# Design review: a nanobody against a transcriptional regulator

The starting design is a 118-residue nanobody (VHH) that sits on its target, a transcriptional regulator or one domain of it, using all three CDR loops and part of its framework. Every structure and outcome here is computed, with no assay behind it.

Target sequence: MGRNHEKLHNNLEEHRKASGYTQQDLSLAADVSRKSINAIENGIYIPSTVLALKIAKTLNCTVEELFELPNLKKH

Starting nanobody: EVQLVESGGGLVQPGGSLRLSCAASGYTVSDLVNGWYRQAPGKGREFVAAISISGGTDYADSVKGRFTISRDNSKNTVYLQMNSLRAEDTAVYYCAAVKPYTPPLFYWGQGTQVTVSS

In silico complex, binder last:
């Protein structure tokens, strides 16, 4: 698990559920493992660029809609 | 054009084995994600097993170690080998094929009944 300043702000579960997919359904629809989907949603795993693009494409949204950097305005 | 036809279901005693087959047409089984789902009476459809395009497999925890998904590209067929069957495995089993990404397209077979009863 990464440090706090490396955390992604994560909307994956929200978008998955809005599309009507279980984790298993999304796993098949995106051709990625369910373990990966679960780990991303629970904040355990930061997806690769390719994995993030696959998931966003499957859910018909942008990577930025699924994953956001935390607010880093202040030092 | 994608069609999936399940076979191999039936009545079997607890502890027995069955092999389900899913004959595919309209696509090559190695080009799509393939899977098996099941639906018991009064329950929603639940995931059983999947085989990815690259050949990696995944299983529901309830069947891990007892069921094996495989594919035979020469016969364009996906299989589910079910061993050590239990009464709770009784369900209609559906073959699924999924064209991933944009947008994902799920294709379903008609289902085959598996009944585990003494």
């Amino acid at each position: 698990m990464g440090r706090n300043h490396e955390k992604l702000h994560n909307n994956l579960e929200e978008h998955r559920k809005a599309s009507g997919y279980t984790q298993q359904d999304l796993s098949l629809a995106a051709d990625v493992s369910r373990k990966s989907i679960n780990a991303i949603e629970n904040g355990i795993y930061i997806p690769s660029t390719v994995l993030a693009l696959k998931i966003a494409k499957t859910l018909n949204c942008t990577v930025e809609e699924l994953f956001e950097l935390p607010n880093l305005k202040k030092h | 054009e994608v069609q999936l036809v399940e076979s191999g279901g039936g009545l079997v005693q607890p502890g027995g084995s069955l092999r389900l087959s899913c004959a595919a047409s309209g696509y090559t089984v190695s080009d799509l994600v393939n899977g098996w789902y099941r639906q018991a009476p009064g329950k929603g459809r639940e995931f059983v097993a999947a085989i990815s395009i690259s050949g990696g497999t995944d299983y529901a925890d309830s069947v891990k170690g007892r069921f094996t998904i495989s594919r035979d590209n020469s016969k364009n067929t996906v299989y589910l080998q079910m061993n050590s069957l239990r009464a709770e495995d009784t369900a209609v089993y559906y073959c699924a094929a999924v064209k991933p990404y944009t947008p994902p397209l799920f294709y379903w077979g008609q289902g085959t009944q598996v009944t585990v009863s003494s």

Numbering runs sequentially along each chain and follows no antibody scheme. The target's Leu28, on a helix, is surrounded by the binder's Val33 (CDR1), Tyr37 and Phe47 (framework), Ala50 (CDR2) and Val98 (CDR3). Tyr37 also hydrogen-bonds to target Asp25. CDR2 reaches the target loop at Asp31, while CDR3 covers target Ala29 and Ala30 and extends to a second helix bearing Lys54, Lys57 and Thr58. Mutations always refer to the binder.

## Tyr101Met

Tyr101, in CDR3, makes a backbone-to-backbone hydrogen bond with target Ala29 and rests against Ala30, Lys54 and Lys57. What the mutation does is reduce predicted binding. The variant has no reliable pose, so its contacts are unknown. Methionine can make the same backbone bond, which suggests that the loss comes from trading a flat, rigid ring for a flexible chain.

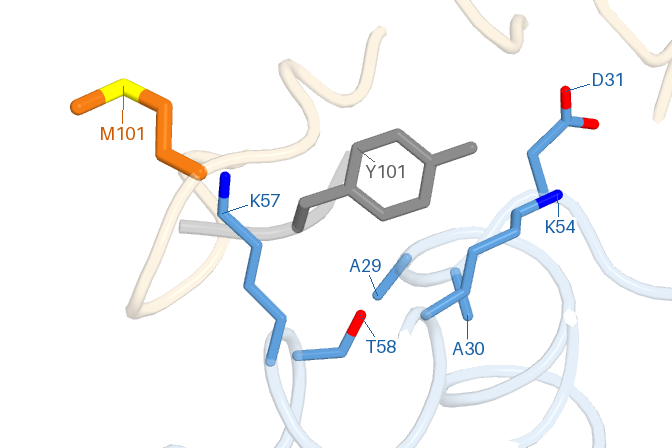
Tyr101Met near target Ala30, Lys54 and Lys57, with the old side chain in gray, the new one in orange and target residues in blue. Only one of the repeated predictions is pictured each time, with dashes for its possible hydrogen bonds; a bond that most other predictions lack is treated as absent in the text.

## Asp58Glu, Tyr101Phe and Pro104Thr

Asp58, in CDR2, only grazes target Gln24 and Arg34. In CDR3, Tyr101 bridges two target helices, and Pro104 lies against target Ala29 and Thr58. Compared with the starting design, still the best so far, this variant shows a loss of predicted affinity. Its placement is uncertain. Removing the tyrosine hydroxyl or loosening the loop could matter, but the mutations cannot be separated.

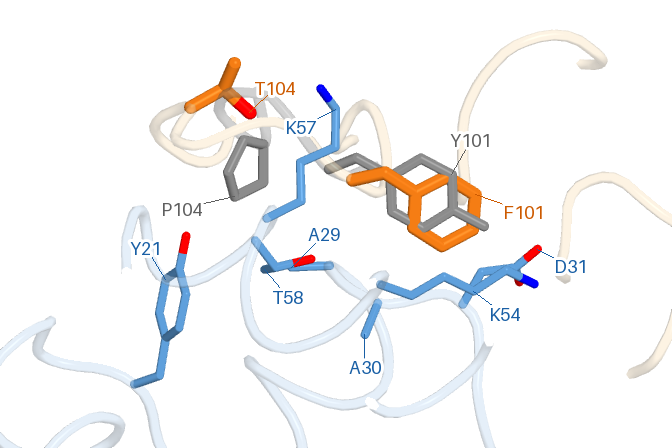
Tyr101Phe and Pro104Thr beside target Ala29, Ala30, Lys54, Lys57 and Thr58.

## Ala50Asp, Val98Tyr and Thr102Ile

Ala50 and Val98 both contact target Leu28, and Thr102, in CDR3, touches Lys57. Together the mutations appear strongly detrimental to predicted binding, and no dependable pose emerges. A plausible reading is that the pocket around Leu28 accommodates a buried charge or a bulky ring poorly, though Ile102 may contribute.

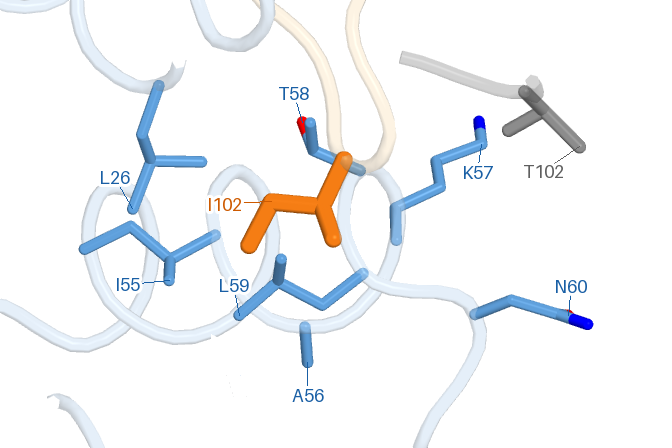
Thr102Ile near target Lys57, Thr58 and Asn60, with the variant laid onto the earlier design's pose.

## Pro104Gln

This variant changes only the proline that meets target Ala29 and Thr58. The predicted call is that binding stays about the same, so the starting design is kept. Gln104 hydrogen-bonds to the backbone of target Ser19, and its own backbone bonds to Tyr21. Binder Pro103 gains contact with target Asn60, while Thr102 leaves Lys57. The loop seems to exchange one set of contacts for another of similar worth.

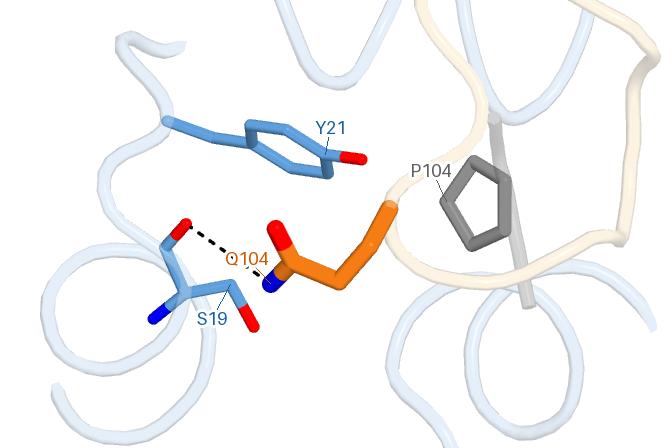
Pro104Gln with target Ser19 and Tyr21, the old binder laid onto the new pose.

## Tyr101His

Histidine replaces the ring that lies against target Ala30, Lys54 and Lys57. In predicted binding, the advantage goes to the best design so far. The variant cannot be placed with confidence. A smaller, more polar ring probably covers the alanine and the lysines' hydrocarbon stems less well, so aromaticity alone seems insufficient.

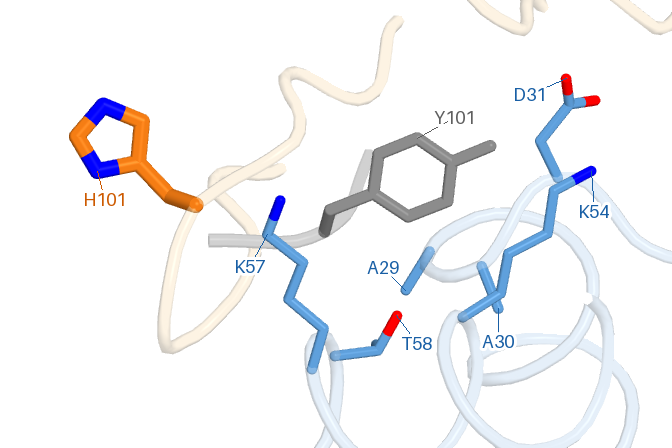
Tyr101His near target Ala30, Lys54 and Lys57, with the variant laid onto the earlier design's pose.

## Asp58His, Thr102Glu and Phe106Arg

Asp58 lies just within reach of target Gln24 and Arg34, Thr102 meets Lys57, and Phe106, in CDR3, rests on Ala29. The computed verdict is that the set is strongly destabilizing for binding. There is no trustworthy pose to inspect. Arginine may suit the nonpolar patch at Ala29 poorly, and histidine removes a negative charge near Arg34, but neither effect is isolated.

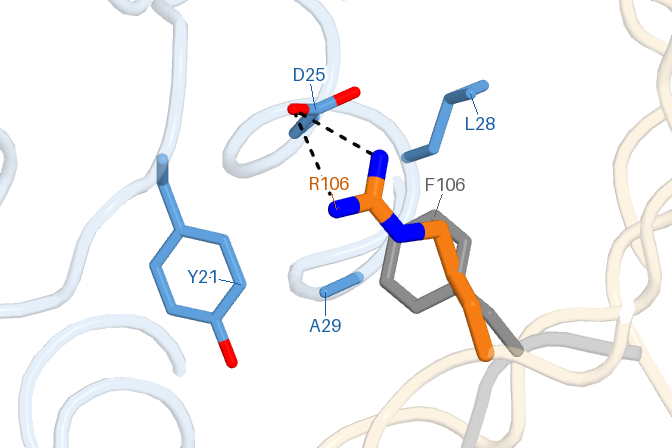
Phe106Arg beside target Tyr21, Asp25, Leu28 and Ala29.

## Val33Tyr, Thr102Trp and Pro104Phe

Three compact residues become aromatic: Val33, which touches target Leu28 and Asp31; Thr102, at Lys57; and Pro104, at Ala29 and Thr58. The effect is to cut predicted binding sharply, leaving the pose unresolved. Crowding is a reasonable guess, particularly at position 33, where valine already meets the leucine.

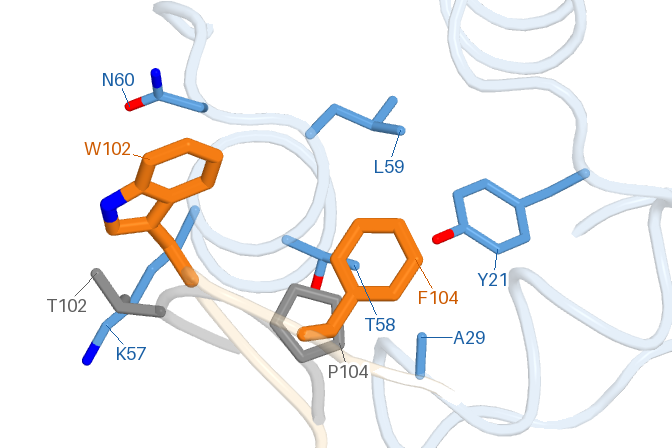
Pro104Phe and Thr102Trp near target Tyr21, Ala29, Lys57 and Thr58.

## Ile53Glu, Asp58Tyr and Phe106Leu

Ile53, in CDR2, leans on target Asp31, Asp58 skims Gln24 and Arg34, and Phe106 covers Ala29. Compared with the best design so far, the variant shows a large loss of predicted affinity. It settles into no clear pose. Glu53 would put a negative charge beside Asp31, so repulsion is one candidate, alongside the lost acid at 58 and the lost ring at 106.

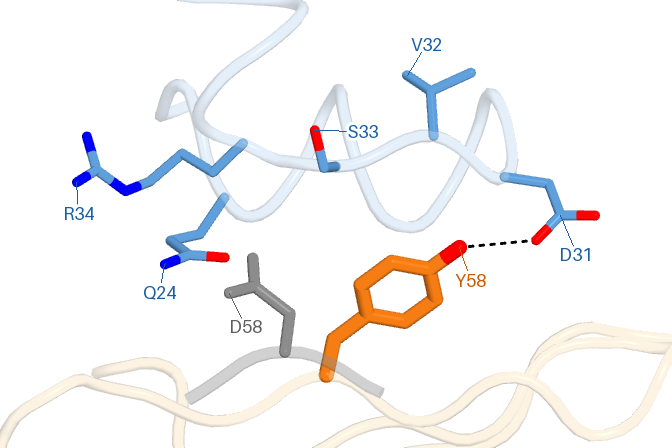
Asp58Tyr near target Gln24, Ser33 and Arg34.

## Ser52Tyr

Ser52, in CDR2, makes only glancing contact with target Asp31. Tyrosine here appears highly beneficial to predicted binding, and this variant becomes the best design so far.

Tyr52 hydrogen-bonds to target Gln24 and lies across Ser27, Asp31, Val32 and Ser33. Elsewhere, binder Asp58 gains a hydrogen bond to the backbone of target Arg34, and Phe106 reaches Leu28. The ring likely fills space that serine left empty, while its hydroxyl finds a polar partner. As the only mutation, it can take the credit.

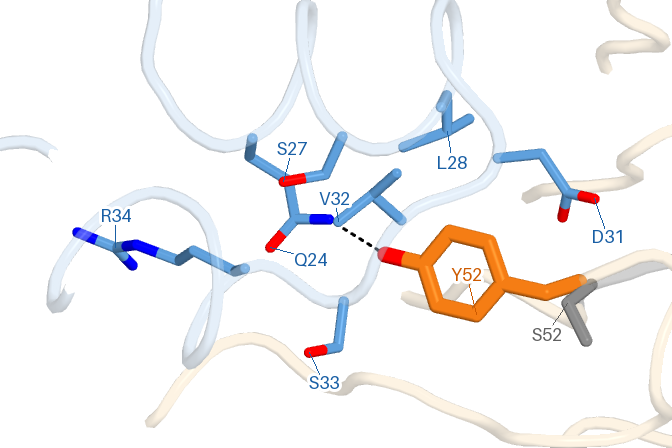
Ser52Tyr among target Gln24, Ser27, Asp31, Val32 and Ser33.

## Tyr52Val, Ile53Val and Tyr101Trp

In the new best design, Tyr52 spans the target from Gln24 to Ser33, Ile53 touches Asp31 and bonds to it through the backbone, and Tyr101 contacts Ala29, Ala30, Asp31, Lys54 and Lys57. The prediction for these mutations is a steep drop in binding. No pose is well supported. Valine presumably cannot cover the surface that Tyr52 does, and tryptophan may fit poorly at 101, but their shares are unknown.

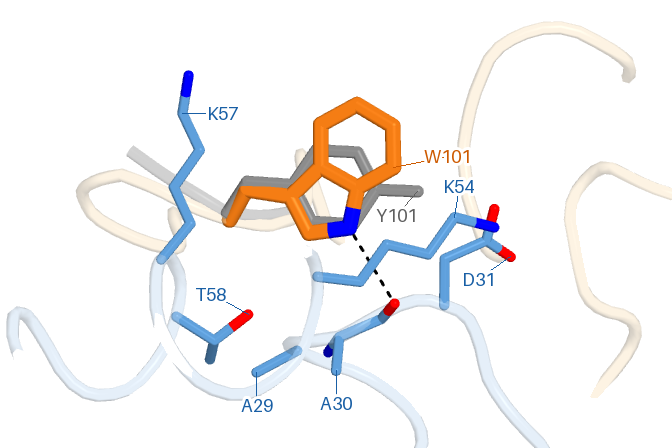
Tyr101Trp near target Ala30, Asp31, Lys54 and Lys57.

## Ile53Thr, Pro104Gln and Leu105Gly

Ile53 sits against target Asp31, Pro104 touches Ala29 and Thr58, and Leu105, in CDR3, has no steady target contact. Against the best design so far, the predicted advantage goes to the variant, and all three mutations are carried forward.

Thr53 keeps the existing contacts and adds a side-chain hydrogen bond to Asp31. Gln104 only brushes target Ser19 and Tyr21, and Gly105 brushes Tyr21. CDR3 shifts its hold: Val98 gains target Ala29, Pro103 gains Asn60 and Phe106 gains Tyr21, while Pro100 loses Ala30, Thr102 loses Lys57 and Phe106 loses Ala29. A hydroxyl beside a carboxylate is an appealing explanation, and Pro104Gln alone was about neutral earlier, but the rearranged loop could matter as much.

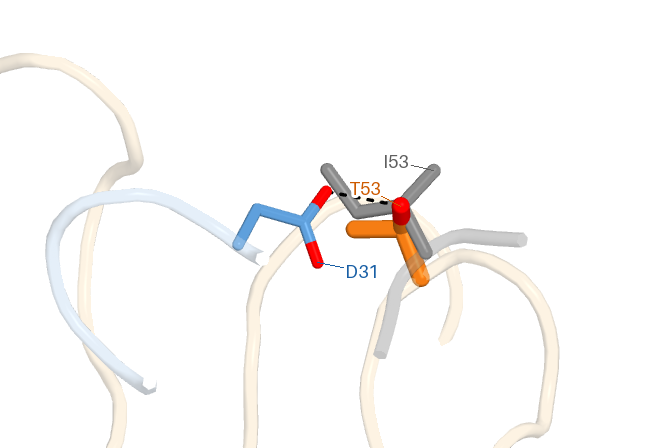
Ile53Thr beside target Asp31.

## Leu32Trp, Gly56Ser and Asp58Glu

Neither Leu32 (CDR1) nor Gly56 (CDR2) contacts the target consistently, whereas Asp58 bonds to the backbone of target Arg34. The set is judged stabilizing for predicted binding and becomes the best design so far.

Glu58 retains the Arg34 bond, adds one to target Gln24 and touches Ser33. Binder Tyr52 gains target Leu28, and Pro100 loses Asp31. Glutamate's extra methylene probably supplies useful reach, although indirect effects of Trp32 and Ser56, which still lack steady contacts, cannot be excluded. Asp58Glu also appeared in an earlier losing variant, with different companions and without Tyr52, so its value may depend on context.

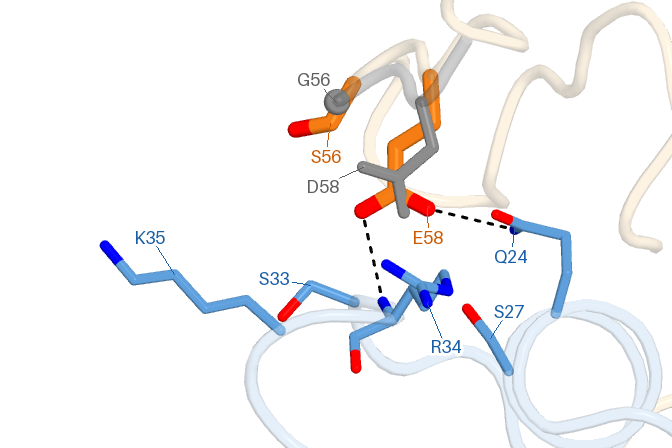
Asp58Glu and Gly56Ser near target Gln24, Ser33 and Arg34.

## Tyr52Thr, Pro100Ala and Pro103Gln

Tyr52 now hydrogen-bonds to target Gln24 and Ser27 and lies against Ser27, Leu28 and Asp31. In CDR3, Pro100 grazes target Ala29 and Asp31, and Pro103 meets Asn60. What these mutations do is greatly reduce predicted binding.

Thr52 hardly reaches Asp31, and neighboring Thr53 loses its backbone bond and packing there. Ala100 makes the same faint contacts as proline, while Gln103 keeps Asn60 and adds a bond to the backbone of target Lys57. The contacts point to a weakened CDR2 grip, though removing two prolines may also loosen CDR3.

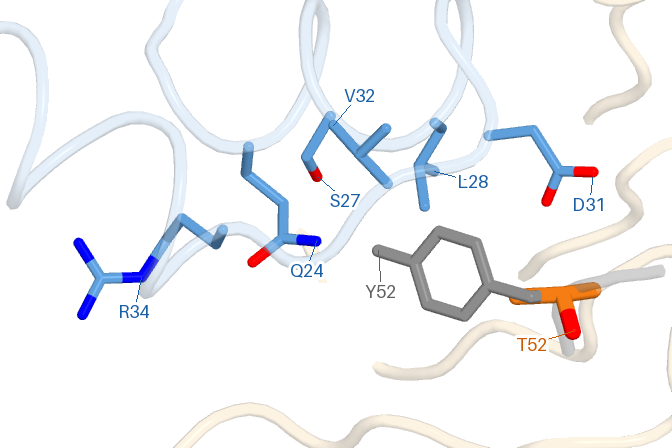
Tyr52Thr near target Gln24, Ser27, Leu28 and Asp31.

## Tyr52Ser, Thr53Val and Gly105Ala

This variant reverts Tyr52, with its bonds to target Gln24 and Ser27, to serine. It also replaces Thr53, which bonds twice to Asp31, and Gly105, which skims Tyr21. Compared with the best design so far, it shows a loss of predicted affinity.

Ser52 keeps only a faint contact with Asp31, and Val53 touches that residue without either hydrogen bond. Ala105 gains a backbone bond to Tyr21, apparently too little to compensate. Valine is close to threonine in shape, so the missing side-chain bond is consistent with a role for the hydroxyl.

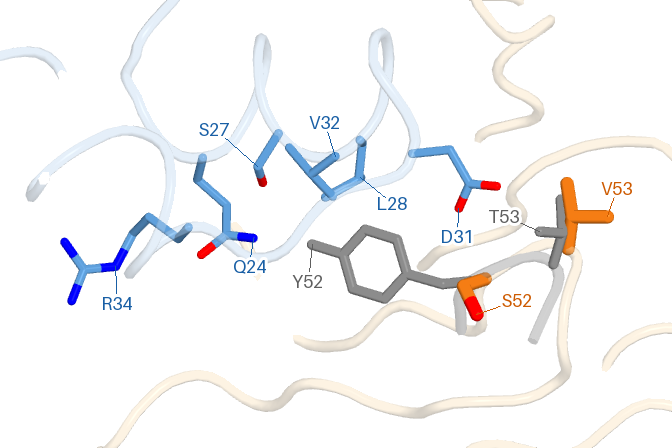
Tyr52Ser and Thr53Val near target Gln24, Ser27, Leu28 and Asp31.

## Val33Trp, Pro103Asp and Phe106His

Val33 contacts target Leu28 and Asp31, Pro103 contacts Asn60, and Phe106 now lies against Tyr21, Asp25 and Leu28. The combination appears severely detrimental to predicted binding and yields no credible pose. Tryptophan may overfill one side of the leucine pocket while histidine makes another more polar. This fits the earlier variants at 33 and 106, but neither position has been changed alone.

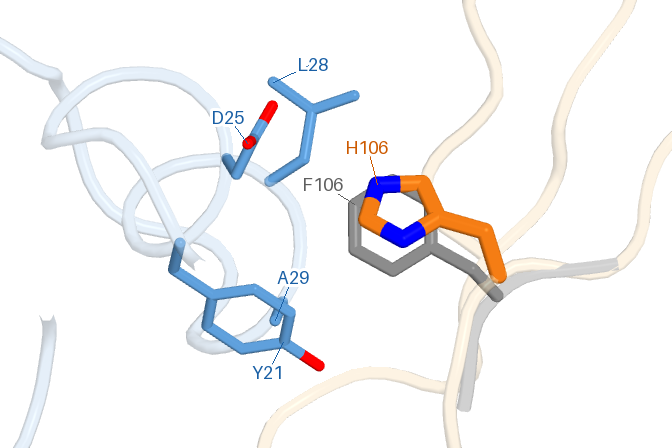
Phe106His near target Tyr21, Asp25 and Leu28, with the variant laid onto the earlier design's pose.

## Tyr52Phe, Glu58Leu and Thr102Asp

Tyr52 hydrogen-bonds to target Gln24 and Ser27, Glu58 bonds to Gln24 and the Arg34 backbone, and Thr102 only just touches Thr58. The predicted call is reduced binding, so the best design so far stands.

Phe52 keeps the ring's contacts with Ser27, Leu28 and Asp31, and Leu58 rests on Arg34, but neither makes a hydrogen bond. Asp102 remains marginal. Binder Pro100 regains target Asp31, and Phe106 loses Leu28. Packing alone seems unable to replace the polar links around Gln24.

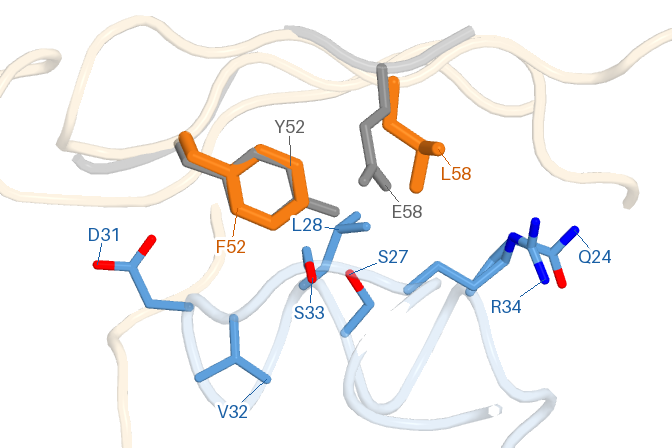
Tyr52Phe and Glu58Leu near target Gln24, Ser27, Ser33 and Arg34.

## The final design

The best design overall carries Leu32Trp, Ser52Tyr, Ile53Thr, Gly56Ser, Asp58Glu, Pro104Gln and Leu105Gly. It is predicted to bind far better than the start, and its interface is modelled with confidence.

Final nanobody: EVQLVESGGGLVQPGGSLRLSCAASGYTVSDWVNGWYRQAPGKGREFVAAIYTSGSTEYADSVKGRFTISRDNSKNTVYLQMNSLRAEDTAVYYCAAVKPYTPQGFYWGQGTQVTVSS

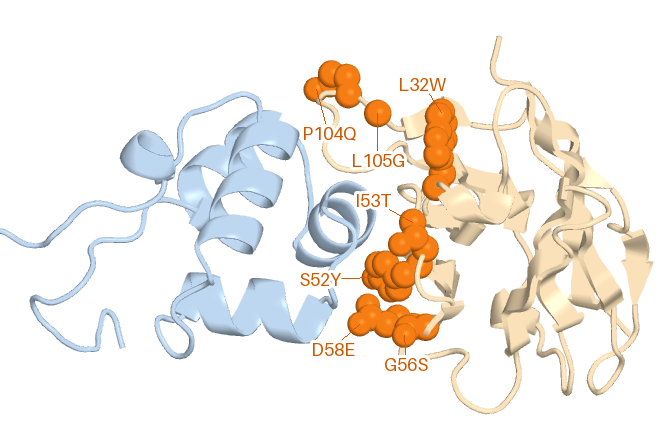
The whole final complex, with the target in pale blue, the binder in pale orange and side chains that differ from the start as orange spheres.

## What this target wants from a binder

The predictions favor a close, largely nonpolar pocket around target Leu28. Small binder side chains at 33, 50 and 98 line it, together with the rings of Tyr37, Phe47, Tyr52 and Phe106, and Tyr37 also bonds to target Asp25.

Beside that pocket, they favor hydrogen-bonding side chains in CDR2. The clearest evidence is for tyrosine at 52, whose ring covers the target surface while its hydroxyl reaches Gln24 and Ser27. Threonine at 53 pairs with target Asp31, and glutamate at 58 links Gln24 to the Arg34 backbone, though both arrived with other mutations.

In CDR3, they favor keeping Tyr101, which bonds to the backbone of target Ala29 and, in the final design, to Lys54. Methionine and histidine each fare worse on their own, and variants containing phenylalanine or tryptophan also lose. Position 104 accepts either proline or glutamine.

The predictions argue against shrinking residue 52 or replacing Tyr101. More tentatively, since the evidence comes from combined mutations, they disfavor added bulk or charge in the Leu28 pocket, an acid facing Asp31, and removing the hydrogen-bonding groups at 52, 53 and 58.